Side-chain variants of a nanobody designed against Ruegeria HisA1

A protein surface made largely of loops offers a binder exposed backbone, charged groups and scattered nonpolar side chains, and any polar group buried there needs a partner to replace the water it loses. Such a site is presented here by HisA1 from Ruegeria sp., or 1-(5-phosphoribosyl)-5-[(5-phosphoribosylamino)methylideneamino] imidazole-4-carboxamide isomerase 1. Nothing has been assayed: all structures and effects on binding are computed.

Target sequence: MMIYPTMELLDGRCVTLDKGNLDAPMIWHVDPVETAKGFAEAGAEWMHLTDFNALQGDSSNQDLVEELIRTAGLPIQLGGGIRSREQAEFWIEKGVGRVVIGTMAAYDPAAVAELAKYYPDQVVLAVDVWQGQVMTEGWRKSGAWTPEAFVKAFGNAPFAGILVTDIDSDMSDLDAQLGLISGLAEQAHSPVIASGVVRSKDDISRLKYLPNISGALVGRALFNKTITLEEAMETAQPNPEPVAEFL

Starting nanobody: EVQLVESGGGLVQPGGSLTLSCAASGFTVSSAYLAWYRQAPGKKRELVAGITRGGGTVYRDSVRGRFTISRDNAKNSVYLQMNSLRAEDTAVYYCVTYTMEGEKMFDYWGQGTLVTVSS

A model of the two together, with the target as the first chain:
Amino acid sequence: MMIYPTMELLDGRCVTLDKGNLDAPMIWHVDPVETAKGFAEAGAEWMHLTDFNALQGDSSNQDLVEELIRTAGLPIQLGGGIRSREQAEFWIEKGVGRVVIGTMAAYDPAAVAELAKYYPDQVVLAVDVWQGQVMTEGWRKSGAWTPEAFVKAFGNAPFAGILVTDIDSDMSDLDAQLGLISGLAEQAHSPVIASGVVRSKDDISRLKYLPNISGALVGRALFNKTITLEEAMETAQPNPEPVAEFL
Amino acid sequence: EVQLVESGGGLVQPGGSLTLSCAASGFTVSSAYLAWYRQAPGKKRELVAGITRGGGTVYRDSVRGRFTISRDNAKNSVYLQMNSLRAEDTAVYYCVTYTMEGEKMFDYWGQGTLVTVSS
Repeated sequence: MMIYPTMELLDGRCVTLDKGNLDAPMIWHVDPVETAKGFAEAGAEWMHLTDFNALQGDSSNQDLVEELIRTAGLPIQLGGGIRSREQAEFWIEKGVGRVVIGTMAAYDPAAVAELAKYYPDQVVLAVDVWQGQVMTEGWRKSGAWTPEAFVKAFGNAPFAGILVTDIDSDMSDLDAQLGLISGLAEQAHSPVIASGVVRSKDDISRLKYLPNISGALVGRALFNKTITLEEAMETAQPNPEPVAEFL
Repeated sequence: EVQLVESGGGLVQPGGSLTLSCAASGFTVSSAYLAWYRQAPGKKRELVAGITRGGGTVYRDSVRGRFTISRDNAKNSVYLQMNSLRAEDTAVYYCVTYTMEGEKMFDYWGQGTLVTVSS
């Protein structure tokens, strides 16, 4: 199972949002570029980047995100405010490894399915869930979709991944969160990546035994130092079963 | 004892230029995130430009290409070069930084400097 060290940006700062509250972010006193380089130095194969300004239609982080793409030393999966083919193509041309698309997919599933076909291994579907509903518009609007119906609407579209986020993770039972993610992974035709469920290495251990979970985002737990990136990646490795000795 | 003192505001014609300065004391600007925010009457404070500890920059779309944030470590100061000023840039401009004391984050704001763009 792959670990995606996760960075979230607001006004050029690494942040964690408490229950999605943009007005009172937890600000980590670290440098974004140095932190991303640290992910590469630790041996991560990918990182996830969410641009919270872009989610609000604000391009203030654009130059910093471009710098991260050029200098981090590992491929970046970028989410936030990618609402058209032109915006997706802009970031792909800048060298981002994958674009993460949620709101556009909820409003125009056919267009996003076509984009995934045109850019193989470069489009990730975002499924942001609040109280059984897919959220859009930077988590401000409840859509008409259940998570199951939303994933089903894309059929066999060749997404690089399906990123499932439980927005209400601090208020949800972990077993219910894992049940949602596992259920979507069973019906999905693309790899599922879990978000919002890793609080400790025990959560990684639980996820790696679920079928069709290809990866997990780890954000807050890295920044508050509950787990190191190296511990997360080591815990995510498959445990070989003991081989009985012959002779 | 963190202090930020802004200067360089004033009245300017559309298309003109100003340089805002933020003199810092009680910390080293090279080790900190610093930003310029602005507030027009009846509006929320908004990010104008920011500079990270590593020298990365962020800019509001409406100012990108016209404004430049920079840092002078020798003078312990941060600057905002504002070119091609427009009436919509009229606001009080604030310098801000964030520090950690233990596990608590603290924000520090200057008193602000008024920029008025009017013919």

Numbering runs sequentially along each chain and follows no antibody scheme. Each step mutates the best design so far, initially the starting nanobody, and is compared with it.

Step 1 puts histidine in place of Tyr33 on the binder, and predicted affinity falls sharply. In CDR1, the tyrosine hydrogen-bonds to the backbone of target Asp11 and rests against Gly12 and Arg13. The variant has no reliably modelled binding position. Histidine is aromatic but shorter, and plausibly cannot reach the same backbone partner. Tyr33 stays.

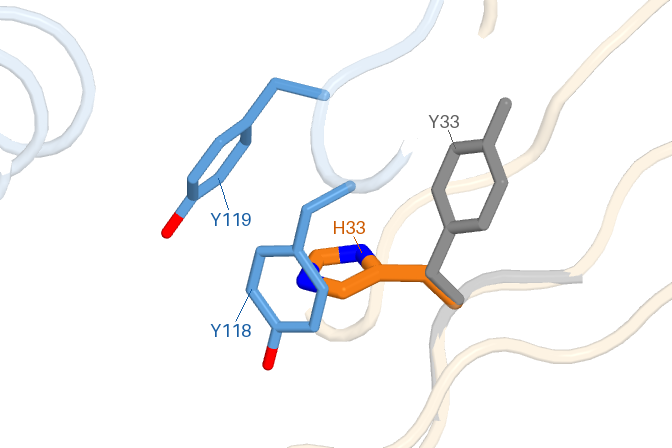
Histidine (orange) in place of Tyr33 (gray, from the superposed earlier binder), with target Tyr118 and Tyr119 in blue. Dashes in these pictures mark polar contacts in a single prediction; only those that persist from model to model count as bonds in the text.

In step 2, the predicted outcome of asparagine in place of binder Thr52 is a large loss. This CDR2 threonine forms a hydrogen bond with target Asp31 and lies against Pro32, a pairing suited to its hydroxyl and methyl groups. With asparagine, no dependable complex emerges, perhaps because the longer amide lacks that compact shape. Thr52 is retained.

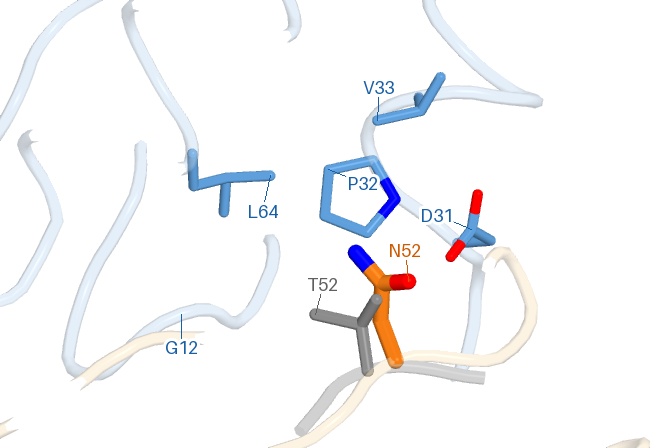
Asparagine in place of Thr52, with target Gly12, Asp31, Pro32, Val33 and Leu64.

Step 3 places threonine at binder position 33 instead of tyrosine, and of the two designs, the best so far is predicted to bind far better. The variant cannot be placed on the target with confidence. Threonine keeps a hydroxyl, but probably has neither the reach to the backbone of target Asp11 nor the breadth to cover Gly12 and Arg13. The tyrosine remains.

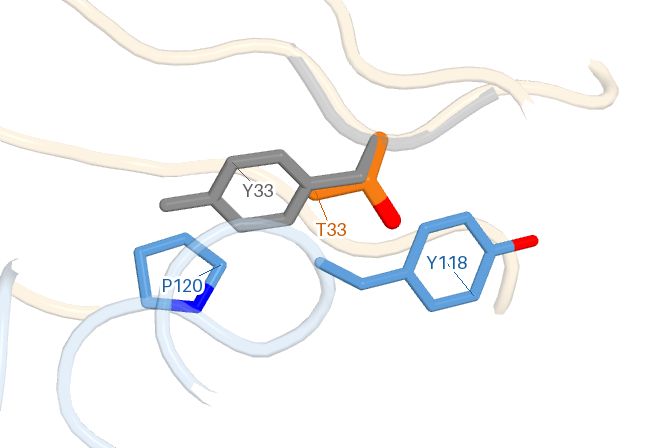
Threonine in place of Tyr33, with the earlier binder superposed and target Tyr118 and Pro120 drawn.

Step 4 assesses serine in place of binder Gly56, and the variant is predicted to bind much more strongly. The CDR2 glycine only grazes Leu64 and Glu67 on a target helix, whereas serine hydrogen-bonds to Glu67. A small neutral donor appears to bridge the gap to the carboxylate while adding little bulk. Ser56 is carried forward.

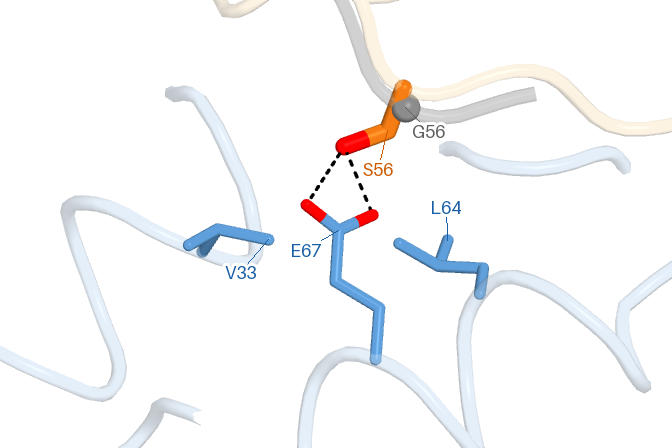
Serine in place of Gly56, with target Val33, Leu64 and Glu67.

Glutamine in place of Ala32, applied to the binder in step 5, yields predicted binding about equal to that of the best design so far. The CDR1 alanine has no consistent target contact, while glutamine touches target His29 and hydrogen-bonds to it. Elsewhere, the backbone of binder Arg53 gains a hydrogen bond to target Asp31. Binder Asp61 gains one to the backbone of target Ser59, but also approaches the like charge of target Asp58. That repulsion, or the cost of immobilizing and dehydrating glutamine, may offset the new bonds. The mutation is not kept.

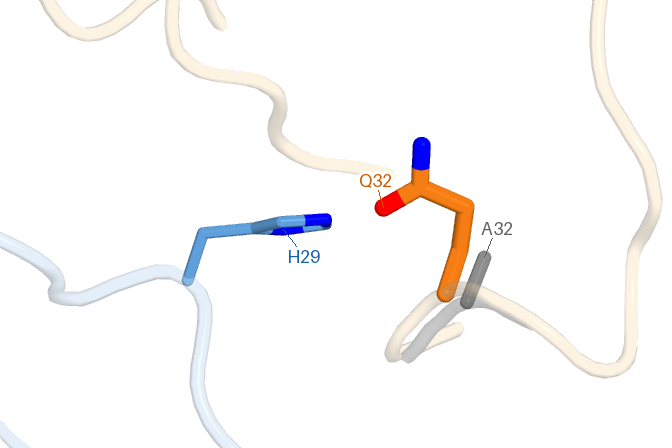
Glutamine in place of Ala32, with target His29.

Step 6 introduces aspartate in place of Ser56 on the binder, and computed affinity decreases. Aspartate contacts target Leu64, but gives up the hydrogen bond to Glu67 and brings negative charge near both Glu67 and Asp31. Repulsion is the likeliest explanation. Among other shifts, binder Arg53 loses its bond to the backbone of target His29, and a new salt bridge from binder Lys44 to target Asp23 evidently fails to compensate. Ser56 stays.

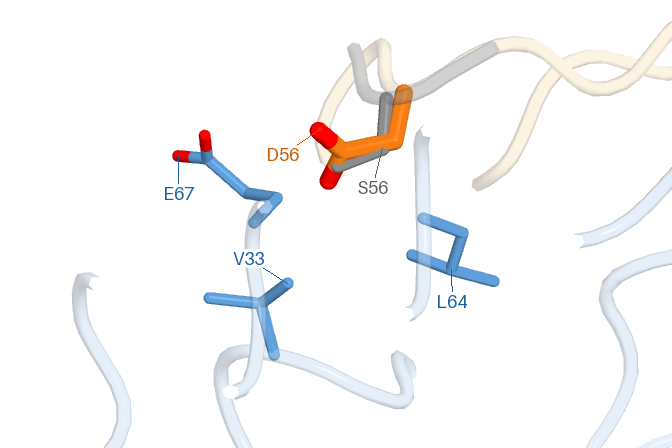
Aspartate in place of Ser56, with target Val33, Leu64 and Glu67.

In step 7, the modelled outcome of histidine in place of binder Ala32 is an improvement. Histidine settles against target His29, where alanine makes no lasting contact, and binder Met100 gains contact with target Trp28. Since glutamine also reaches His29 without benefit, the advantage may lie in a flat ring that supplies contact surface with less flexibility to lose. His32 joins Ser56 in the best design so far.

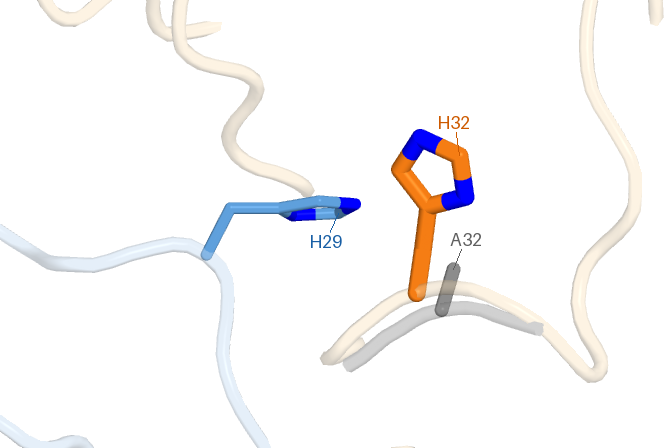
Histidine in place of Ala32, with target His29.

Step 8 combines valine in place of binder Arg53 with lysine in place of binder Met100, and the better predicted binder, by a wide margin, is the best design so far. There, Arg53 in CDR2 hydrogen-bonds to the backbone of target His29, and Met100 in CDR3 lies across target Met26, Trp28 and His29. The variant has no trustworthy bound arrangement. Valine's side chain cannot hydrogen-bond, and lysine brings charge to a fairly nonpolar patch, so either or both could be responsible. Neither is kept.

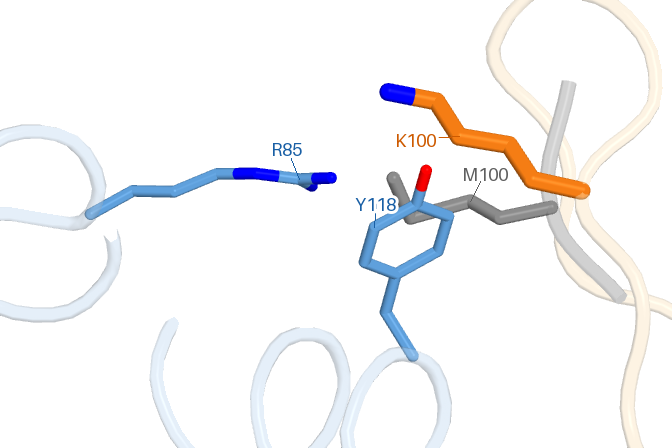
Lysine in place of Met100, with the earlier binder superposed and target Arg85 and Tyr118 drawn.

Step 9 assesses a binder with glutamine in place of Tyr33 and asparagine in place of Ser56, and it is expected to bind much less strongly. Its position is too uncertain to show whether anything replaces the tyrosine's bond to the backbone of target Asp11 or the serine's to target Glu67. Steps 1 and 3 suggest that losing the tyrosine could suffice, leaving the effect of Asn56 unknown. Both mutations are dropped.

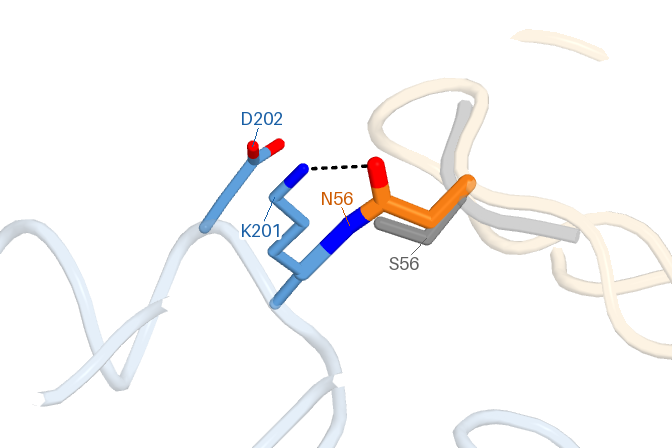
Asparagine in place of Ser56, with the earlier binder superposed and target Lys201 and Asp202 drawn.

Glutamine in place of Met100 and methionine in place of Gly102, applied to the binder's CDR3 in step 10, yield roughly unchanged predicted binding. Gln100 preserves contact with target Met26, Trp28 and His29 and adds a hydrogen bond to the His29 backbone. Met102 merely brushes target Met26 and Trp28, little more than the unengaged glycine does. Binder Arg53 gains contact with target Val30, and binder Glu103 a salt bridge with target Arg220, while the backbone of binder Tyr59 loses its bond to target Ser60. These effects may cancel, and the pair is not carried forward.

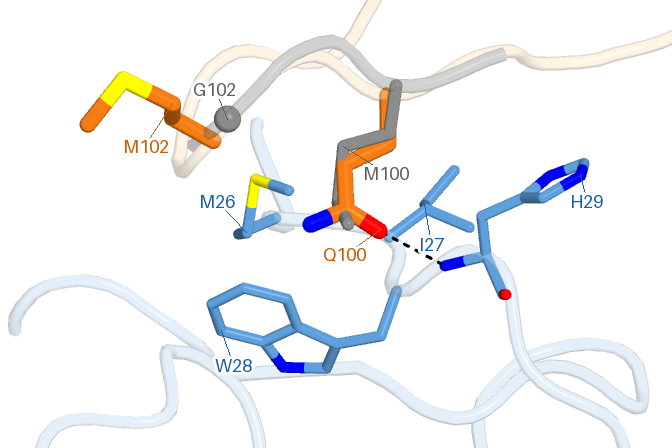
Glutamine in place of Met100 and methionine in place of Gly102, with target Met26, Ile27, Trp28 and His29.

Step 11 puts glutamine in place of both Arg53 and Met100 on the binder, and predicted affinity increases. Where arginine bonds to the backbone of target His29, Gln53 bonds to that of target Val30 and leans on Asp31. Binder Gln100 now engages the His29 backbone while keeping methionine's contacts. The amides seem to share out the loop's exposed backbone between them, although neither mutation is tested alone and neither can take sole credit. Both are adopted.

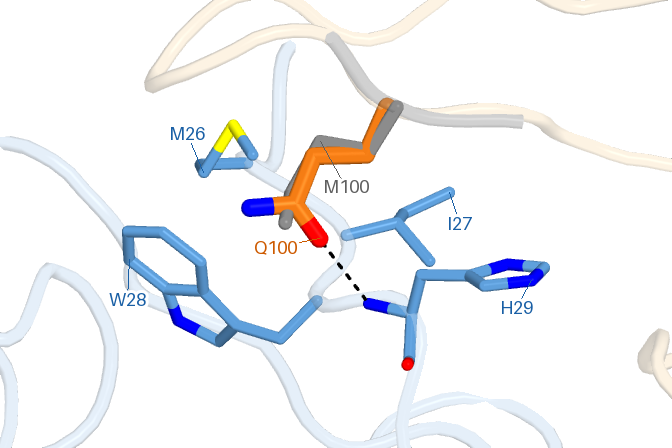
Glutamine in place of Met100, with target Met26, Ile27, Trp28 and His29.

In step 12, the computed outcome of isoleucine in place of binder Glu103 is a large loss. This CDR3 glutamate forms a salt bridge with target Arg220, hydrogen-bonds to Asn224 and lies against Trp28 and Asn224. The variant docks differently, with isoleucine against target Glu34, Lys37 and Glu41 and its backbone bonded to Glu34. The carboxylate's polar contacts, which a hydrocarbon cannot reproduce, probably help to orient the binder. Glu103 stays.

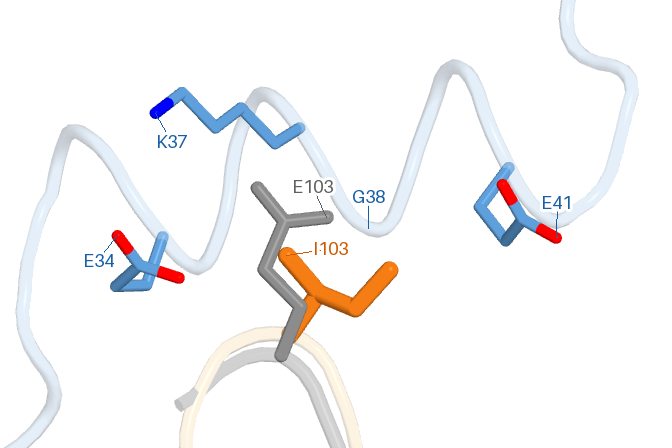
Isoleucine in place of Glu103, with the earlier binder superposed and target Glu34, Lys37, Gly38 and Glu41 drawn.

Step 13 sets leucine in place of binder Tyr59, and neither this variant nor the best design so far is clearly the better predicted binder. Both residues hydrogen-bond to target Ser60 through the CDR2 backbone, which likely explains why the side chain matters little. Binder Tyr33 gains contact with target Asp11, while binder Asp61 loses its bond to target Ser59. Tyr59 is retained.

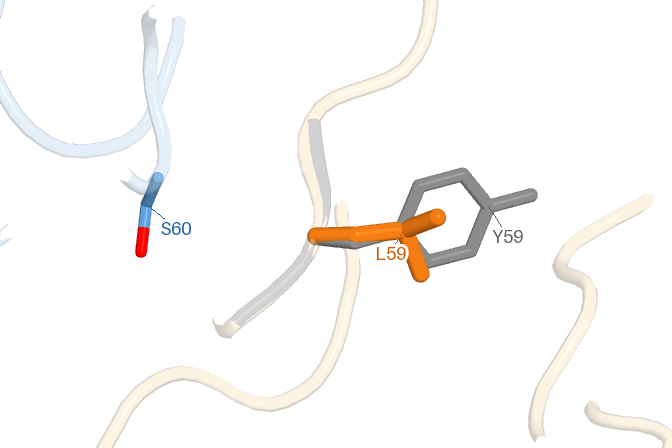
Leucine in place of Tyr59, with target Ser60.

Step 14 assesses histidine in place of binder Thr52, and the variant is predicted to bind far less strongly. Histidine still meets target Pro32, but trades the bond to Asp31 for one to the Gly12 backbone. Binder Ser31 and Gln53 lose their hydrogen bonds to target His29 and Val30, respectively, and binder Tyr33 loses contact with target Gly12. Despite gains elsewhere, including a salt bridge from binder Lys44 to target Asp23, the bulkier ring appears to unsettle its neighbours. Thr52 stays.

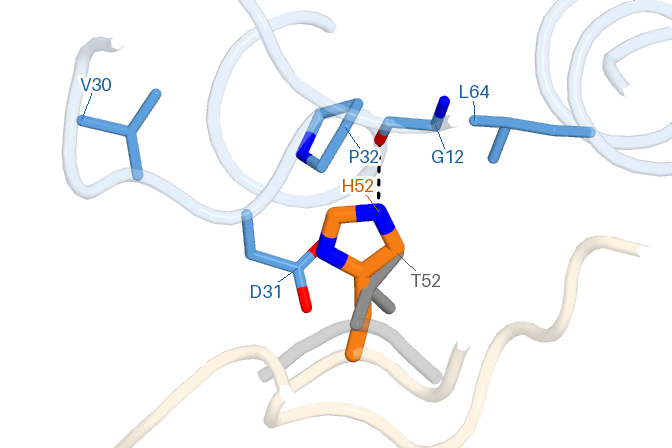
Histidine in place of Thr52, with target Gly12, Val30, Asp31, Pro32 and Leu64.

The best design overall comes from step 11 and carries His32, Gln53, Ser56 and Gln100. It is predicted to bind far better than the starting nanobody, and its interface is modelled with confidence.

Final nanobody: EVQLVESGGGLVQPGGSLTLSCAASGFTVSSHYLAWYRQAPGKKRELVAGITQGGSTVYRDSVRGRFTISRDNAKNSVYLQMNSLRAEDTAVYYCVTYTQEGEKMFDYWGQGTLVTVSS

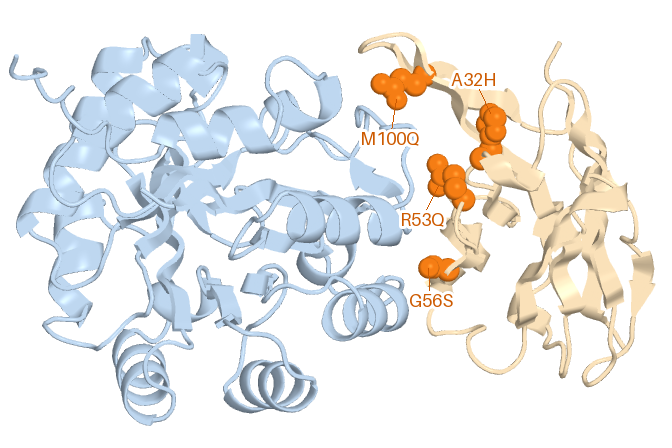
The whole final complex, with the target pale blue, the binder pale orange and the side chains that differ from the start as orange spheres.

The predictions favor a binder anchored by tyrosine at 33 against target Asp11 to Arg13, compact threonine at 52 beside target Asp31 and Pro32, and glutamate at 103 facing target Arg220 and Asn224. Around these, they favor a small neutral donor at 56 for target Glu67, a histidine ring at 32 against target His29, and glutamines at 53 and 100, taken together, for the backbone of target Val30 and His29. Binder Tyr37, Val58, Arg64, Tyr98 and Met105 are among the other contacts but remain untested, while position 59 tolerates leucine. The changes to avoid, by these predictions, are shorter side chains at 33, larger ones at 52, negative charge at 56, a nonpolar residue at 103, and valine at 53 combined with lysine at 100.